# Tuning a minibinder against a Sphingomonas lacunae AHH domain

The target is an AHH domain-containing protein from Sphingomonas lacunae.

Target sequence: MVRRASRGPDVIAPAKTGYQHHHLLPLALARRAQIAQFLASLGPVGFRLTDRQANCLWLPAEERLAWRTGSALHRGPHPRYTEVVAARVERIRSGGQGLSASQRELLALRRLCRLQRVLAHILSGAGPRLVQLNRRDPLRLFQDYSQLDAAIGALHGVNLPVSADG

Starting binder: MTLRELIDAVESPAVRAYLEAHLRQLEREARSGRVSPGEIARRRRKLARHFAFIGRVAAEEQALESA

Predicted complex (target, then binder):
Amino acid sequence: MVRRASRGPDVIAPAKTGYQHHHLLPLALARRAQIAQFLASLGPVGFRLTDRQANCLWLPAEERLAWRTGSALHRGPHPRYTEVVAARVERIRSGGQGLSASQRELLALRRLCRLQRVLAHILSGAGPRLVQLNRRDPLRLFQDYSQLDAAIGALHGVNLPVSADG
Amino acid sequence: MTLRELIDAVESPAVRAYLEAHLRQLEREARSGRVSPGEIARRRRKLARHFAFIGRVAAEEQALESA
Repeated sequence: MVRRASRGPDVIAPAKTGYQHHHLLPLALARRAQIAQFLASLGPVGFRLTDRQANCLWLPAEERLAWRTGSALHRGPHPRYTEVVAARVERIRSGGQGLSASQRELLALRRLCRLQRVLAHILSGAGPRLVQLNRRDPLRLFQDYSQLDAAIGALHGVNLPVSADG
Repeated sequence: MTLRELIDAVESPAVRAYLEAHLRQLEREARSGRVSPGEIARRRRKLARHFAFIGRVAAEEQALESA
């Protein structure tokens, strides 16, 4: 059984001043046909991109709040982030060769949950380096996701180089 | 716990390699002389929290596989 991150029972979080709900696995993933089919196939076993407890994180939408909290700034489109996440979901989709259909489903659910937990950890500012989601952060010139990608890879059994930019 | 102790507690070779790469990078930064000792200490503390998190996630997966 795959465990999901818990934020308590069925909390409908009210709007927070200066914050936005960020979908850890972006809803835009559903526009990619193979990924959309894959995620839909997991619907009967309980996976949904719209599951707010498993797939959403409050992130600051104002620069001052992002600096104060150490969290990633979230305001507007984040296409590079979406591409990085899509690549990892694709690896989860194609994994589990040699397993039965039910075993592949369980493995996929576990890996998707783990991906969501790592994303929440890093985006909340707990990772080794702050990751920026949007291009409109004037204090951050690069959107370098290599350390996030390496962490996800290691947990899924794929070693990726750790970026040396510090 | 030290960063080495956190690495040594991890069974997965892929996770160990990932953590070791971060430790090597921190050691390079410390040797470079371009980063103050206070900033190195800050980076080490932050990395320890990250290592603990990654190690916990890896251990939870190992426990599920053992069940």

All structures and binding outcomes here come from prediction, and none has been measured.

## The Leu155 patch and its neighbours

The first mutant, Ala58→Leu, is a poorer predicted binder than the template, meaning the best design so far (here the starting binder). Ala58, in the binder's third helix, only grazes target Leu155, and leucine packs against it properly. Across in the binder's second helix, however, Ala14 loses target Ala154 and Gly157, and Val15 loses Leu155. The extra bulk may be displacing its neighbours from the patch.

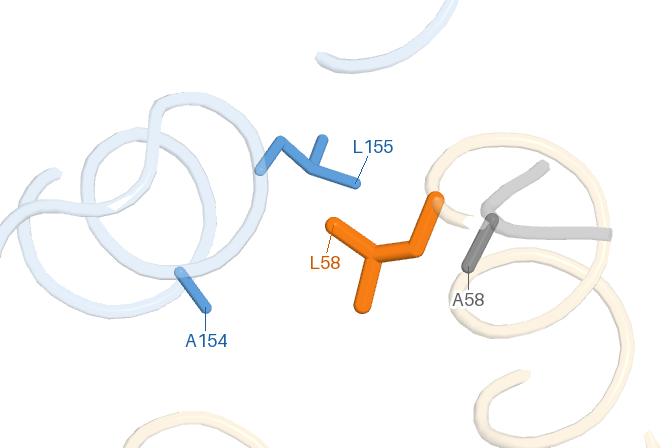
Ala58→Leu beside target Ala154 and Leu155, with the old side chain in gray, the new one in orange and target residues in blue. Here and below, any dashes link polar atoms that lie close in one sampled model; the text goes by what most predictions agree on, which may be fewer bonds.

With Tyr18→Trp + Glu60→Tyr, predicted affinity falls sharply, and no reliable complex emerges. In the template, binder Tyr18 lies across target Ala150, Ala151, Ala154 and Val162, while binder Glu60 forms a salt bridge with target Arg117. The larger ring may fit that alanine surface badly, or the lost charge may matter, but the pair cannot tell us which.

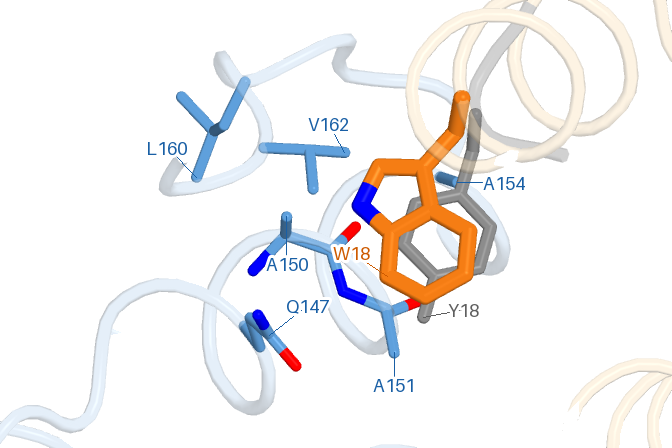
Tyr18→Trp overlaid on the template's pose, near target Ala150, Ala151, Ala154 and Val162.

## The Pro128 loop

His22→Leu leaves predicted affinity about where it was. This second-helix histidine rests against target Pro128, Gln147 and Val162, and leucine keeps only the proline. The other contacts seem to be dispensable, so the template stays as it is.

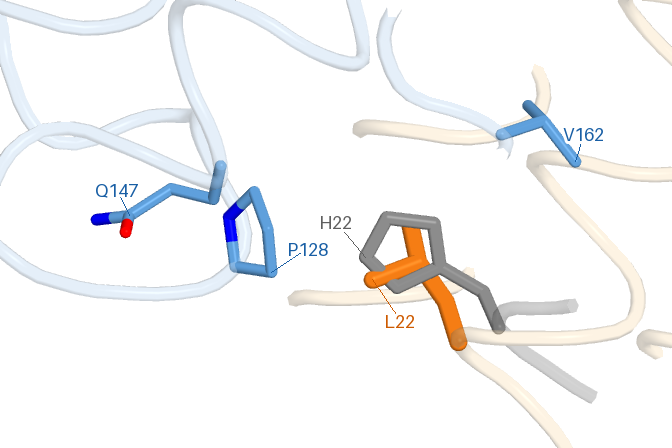
His22→Leu with target Pro128, Gln147 and Val162.

His50→Ile is a much poorer predicted binder. From the third helix, His50 hydrogen-bonds to target His121 and sits against Gly127 and Pro128 in the loop. The mutant cannot be placed on the target with confidence. Isoleucine has neither a flat ring nor nitrogens for hydrogen bonding, and this site probably needs one or both.

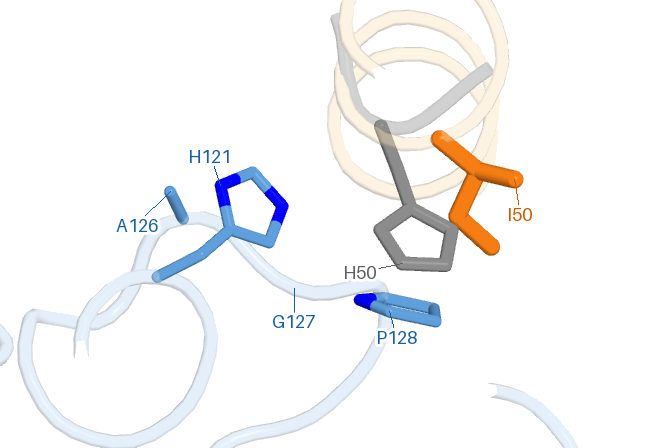
His50→Ile overlaid on the template's pose, with target His121, Gly127 and Pro128.

## Along the arginine helix and around Ala154

Leu64→Lys makes no real difference to predicted affinity. Leu64, near the binder's C-terminus, only brushes target Arg110. Lysine lies against that arginine but brings a positive charge close to it, and binder Ala14 loses target Ala154 and Gly157. Better packing and charge repulsion may roughly cancel, and the replacement is not kept.

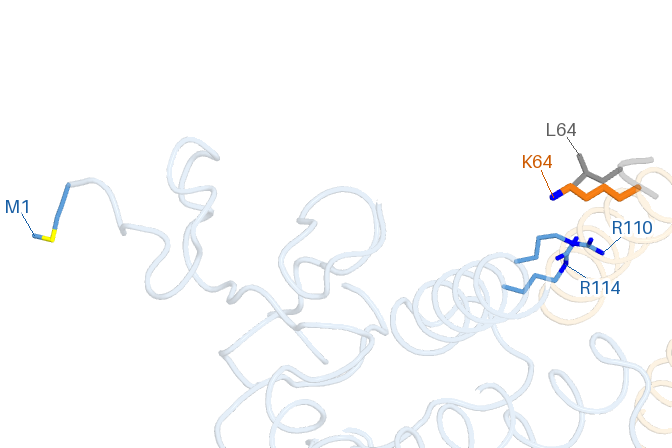
Leu64→Lys near target Arg110 and Arg114.

Predicted affinity drops steeply with Val15→Trp. The binder's valine nestles against target Ala154 and Leu155, whereas the tryptophan mutant has no dependable binding mode. A likely reason is that a space suited to a small branched side chain cannot take an indole ring.

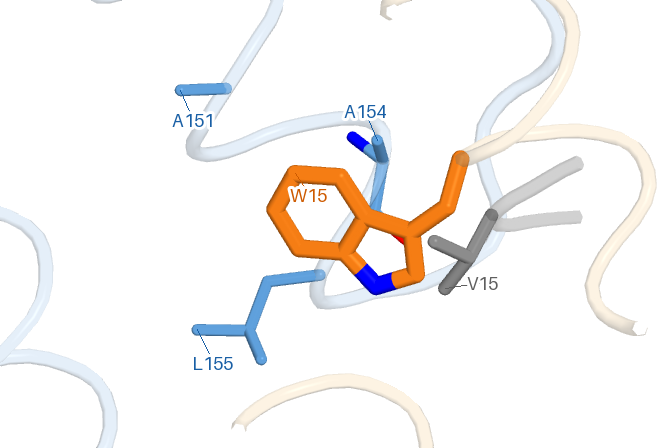
Val15→Trp beside target Ala151, Ala154 and Leu155.

Ala17→Val + Arg56→Tyr gives a poorer predicted binder. Binder Ala17 has a faint contact with target Asn159, and valine makes no lasting contact at all. Binder Arg56 sits near the like-charged target Arg117, which tyrosine only skims. Removing that repulsion looks helpful on paper, so the contacts do not explain the result, and neither replacement can be singled out.

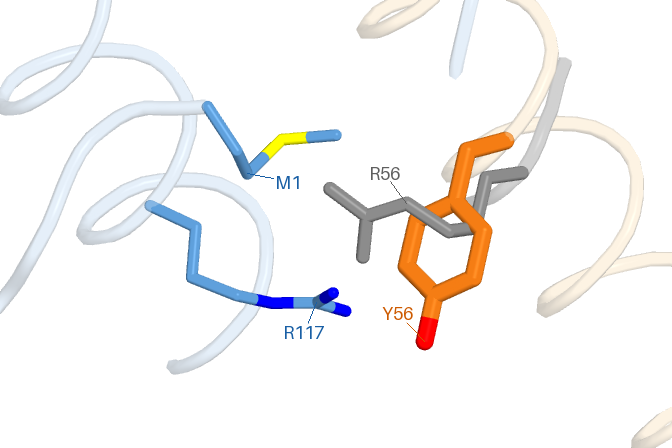
Arg56→Tyr with target Met1 and Arg117.

With Glu60→His, predicted affinity falls. The binder's salt bridge to target Arg117 gives way to a glancing contact from a mostly uncharged ring. This single replacement suggests that the negative charge is useful. It also makes the loss of Glu60 a plausible contributor in Tyr18→Trp + Glu60→Tyr, though it does not account for the larger fall there.

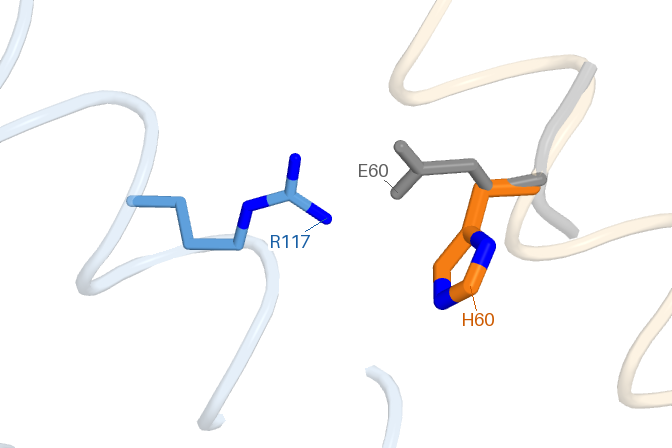
Glu60→His facing target Arg117.

Val15→Phe is a far poorer predicted binder. Valine's fit against target Ala154 and Leu155 is again exchanged for an aromatic ring, and again no trustworthy complex results. Phenylalanine and tryptophan are both hydrophobic, so size or shape is the likelier problem.

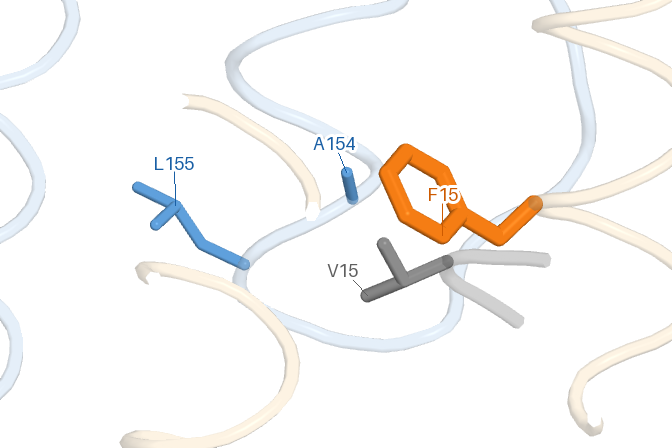
Val15→Phe beside target Ala154 and Leu155.

## From Pro128 across to Leu155

His22→Leu + Phe53→Asp sends predicted affinity down a long way, leaving the binder without a well-defined placement. Since His22→Leu was neutral alone, suspicion rests on the aspartate. Phe53, in the binder's third helix, covers target Arg117, Val118 and His121. An acid might seem a good partner for that arginine, but aspartate is short and cannot supply the ring's broad nonpolar surface.

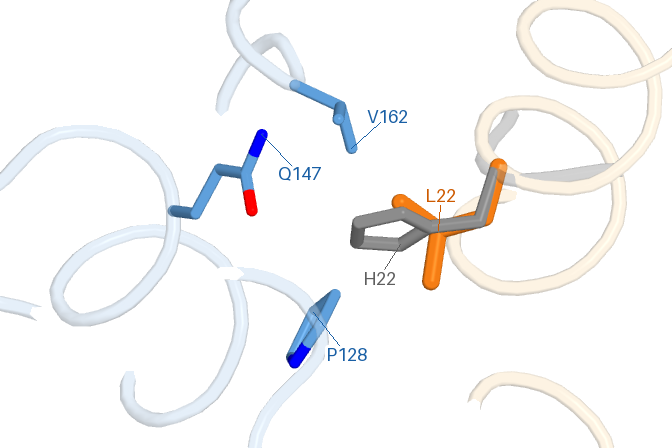
His22→Leu overlaid on the template's pose, with target Pro128, Gln147 and Val162.

The Val15→Leu + Ala17→Ser mutant is a poorer predicted binder. Leucine keeps target Ala154 but loses Leu155, and serine gives up the light touch on target Asn159. The whole binder shifts, and its Ala14 comes away from target Ala154 and Gly157. This fits the idea that position 15 has little spare room, although the serine may share the blame.

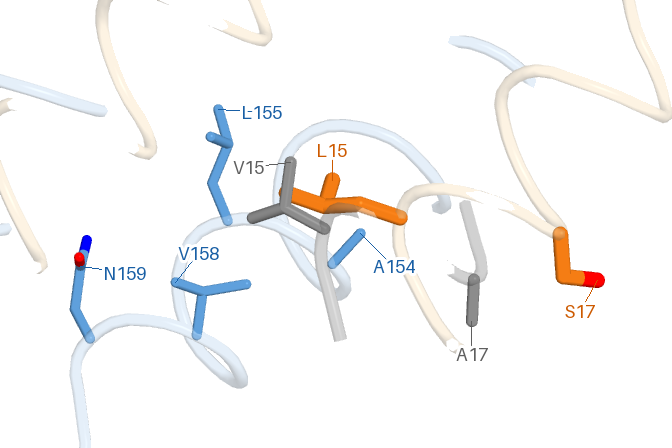
Val15→Leu + Ala17→Ser near target Ala154, Leu155, Val158 and Asn159.

For Ala58→Pro, predicted affinity falls heavily and the modelled complex becomes unreliable. The alanine's contact with target Leu155 is too marginal to explain that. Proline has no backbone NH for helical hydrogen bonding, so it probably distorts the third helix, which also carries the binder's Phe53, Glu60 and Glu61.

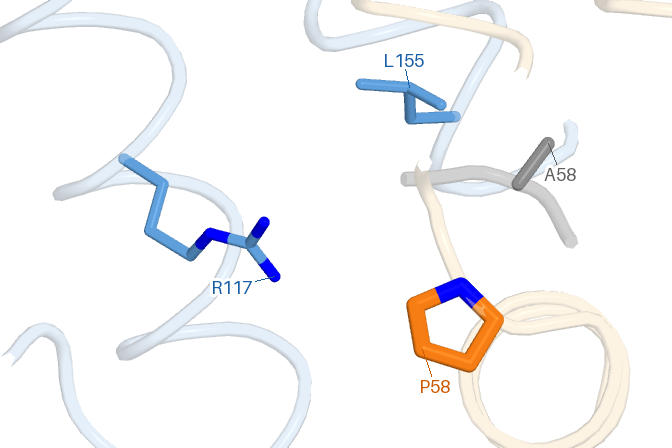
Ala58→Pro overlaid on the template's pose, with target Arg117 and Leu155.

Ala14→Gln is neither a better nor a poorer predicted binder. Alanine's packing on target Ala154 and Gly157 is traded for fleeting contacts with Gly157 and Leu160, and binder Val15 loses target Leu155. This edge of the interface seems forgiving. Similar contacts vanished with Ala58→Leu, so their loss may not be the whole explanation for that mutant.

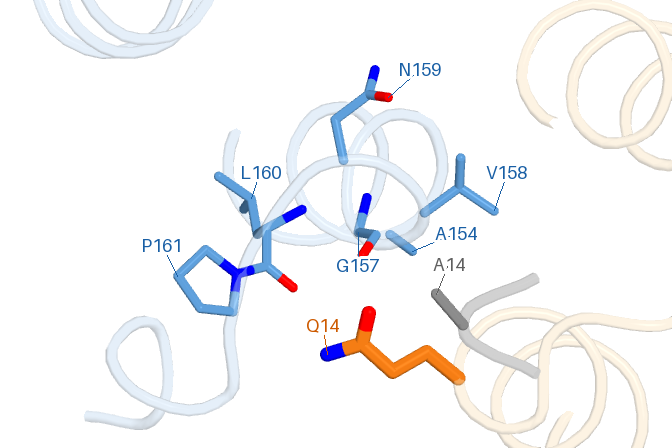
Ala14→Gln near target Ala154, Gly157 and Leu160.

Predicted affinity holds roughly steady with His22→Ile. Of the histidine's target partners, isoleucine retains only a slight hold on Pro128. Elsewhere, binder Lys46 settles against target Ala126, while binder Ala14 loses Ala154 and Gly157. As with leucine, a purely hydrophobic side chain at position 22 brings no net gain, and the starting binder remains the template.

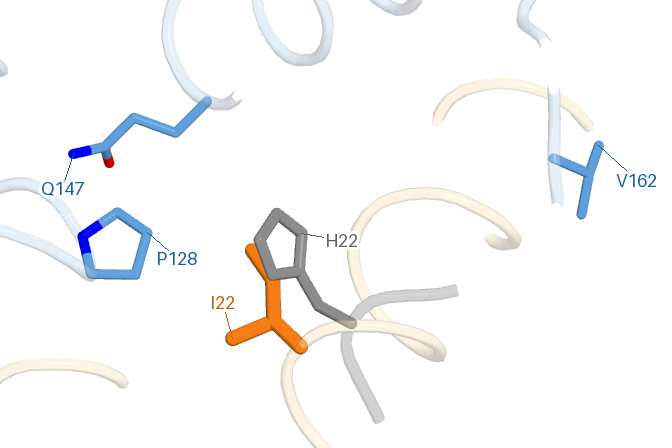
His22→Ile with target Pro128, Gln147 and Val162.

## Facing Arg114

Val57→Glu is a better predicted binder. The valine, in the binder's third helix, packs against target Arg114 and Leu155. Glutamate forms salt bridges with Arg114 and Arg117, gains a hydrogen bond to Arg114 that involves backbone, and packs against Arg117 while still reaching Leu155. Its methylenes appear to do much of the valine's job as its carboxylate pairs with the arginines. Binder Ala14 loses target Ala154 and Gly157, apparently at little cost. This mutant becomes the template.

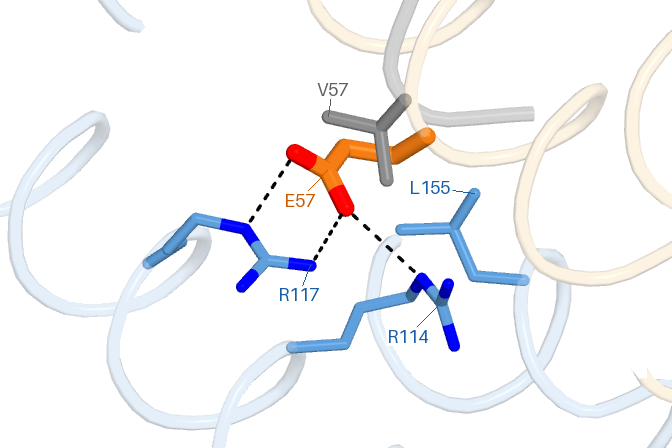
Val57→Glu among target Arg114, Arg117 and Leu155.

On that background, Phe53→Trp + Glu61→Lys lowers predicted affinity drastically, and no convincing complex is found. In the template, binder Phe53 still covers target Arg117, Val118 and His121, and binder Glu61 forms salt bridges with target Arg111 and Arg114. Lysine would turn that attraction into repulsion, while tryptophan may overfill the phenylalanine's site. Either could be responsible, or both.

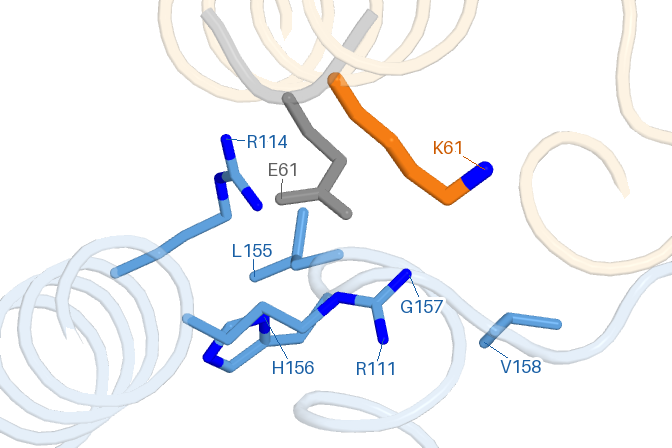
Glu61→Lys near target Arg111 and Arg114.

## Gln147, His121 and the loop

Predicted affinity rises with His22→Asn + Glu65→Gln. In the current template, binder His22 packs only on target Pro128. Asparagine keeps that contact and adds a hydrogen bond to target Gln147, which leucine and isoleucine could not offer. Binder Glu65 paired with target Arg110 at the start but has no consistent partner by now, and glutamine just grazes target Arg111. Binder Ala14 also regains target Ala154. The new hydrogen bond is an attractive explanation, but neither replacement was tried alone. Both go into the template.

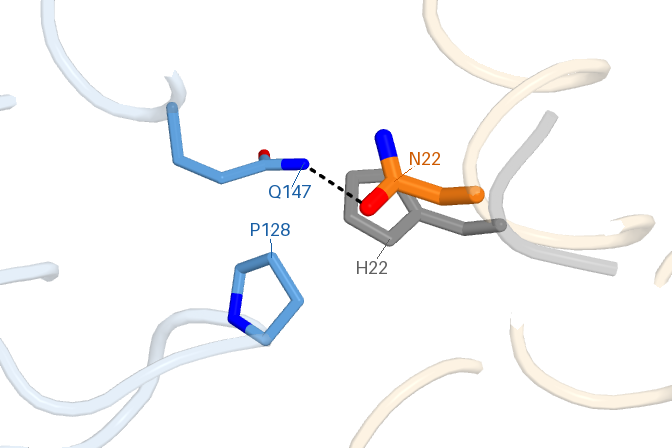
His22→Asn with target Pro128 and Gln147.

His50→Val makes a much poorer predicted binder, with no credible placement on the target. The template's histidine still hydrogen-bonds to target His121 and rests on Gly127 and Pro128. Valine, like isoleucine, is branched and nonpolar, and their shared outcome suggests that hydrophobic contact alone cannot stand in for the imidazole.

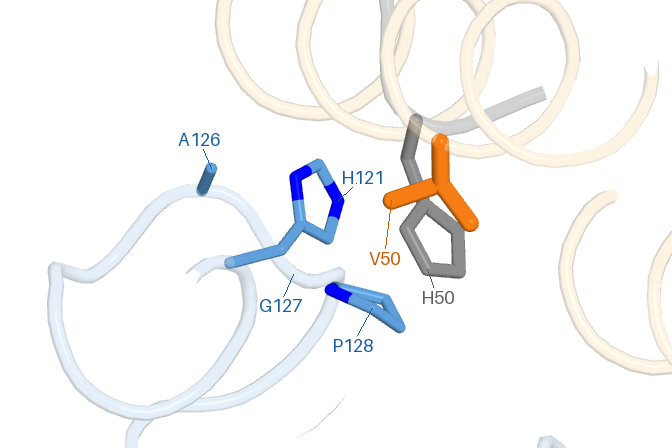
His50→Val overlaid on the template's pose, with target His121, Gly127 and Pro128.

## What this target wants from a binder

The best design overall carries His22→Asn + Val57→Glu + Glu65→Gln. It is a far better predicted binder than the starting design, and its interface is modelled with confidence.

Final binder: MTLRELIDAVESPAVRAYLEANLRQLEREARSGRVSPGEIARRRRKLARHFAFIGREAAEEQALQSA

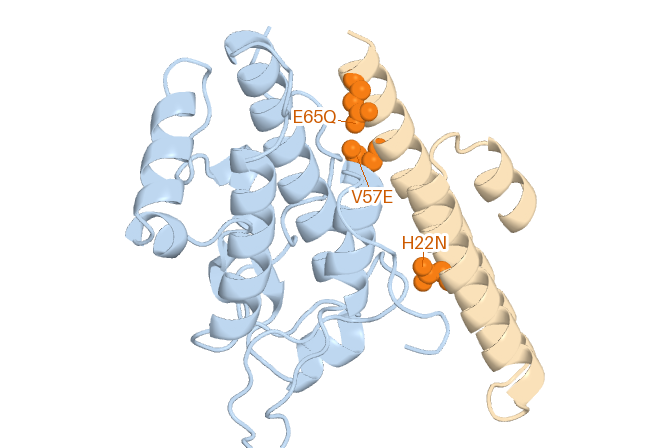
The final complex, with the target in pale blue, the binder in pale orange and the side chains that differ from the start as orange spheres.

The predictions favor acids facing the target's arginine-rich helix. Binder Glu57 and Glu60 each pair with target Arg114 and Arg117, and Glu61 pairs with Arg111 and Arg114. Single replacements support glutamate at 57 and 60, while the case for 61 rests on its contacts and a double mutant. The binder's tail seems less demanding: Leu64, which ends up against target Leu107 and Arg110, could be swapped for lysine in the starting design without a clear change.

Beside those acids, the predictions favor histidine at binder position 50, hydrogen-bonded to target His121, and phenylalanine at 53, covering Arg117, Val118 and His121. Binder Lys46 also hydrogen-bonds to the backbone of target Gly125 and Gly127, though it was never varied.

Around target Ala154 and Leu155, compact nonpolar side chains are preferred: Val15 and Ala58 on the binder, alongside the untested Ile54. Binder Tyr18 spans target Ala150, Ala151 and Ala154 and, in the final model, hydrogen-bonds to Gln147. Binder position 22 tolerates several side chains, and the best design uses asparagine, whose small amide also reaches target Gln147.

The predictions argue against aromatic rings at binder position 15, branched hydrophobes at 50, leucine or proline at 58, and giving up the charge at 60. With less certainty, because the evidence comes from paired replacements, they also discourage trading away the phenylalanine at 53, enlarging Tyr18 or reversing the charge at 61.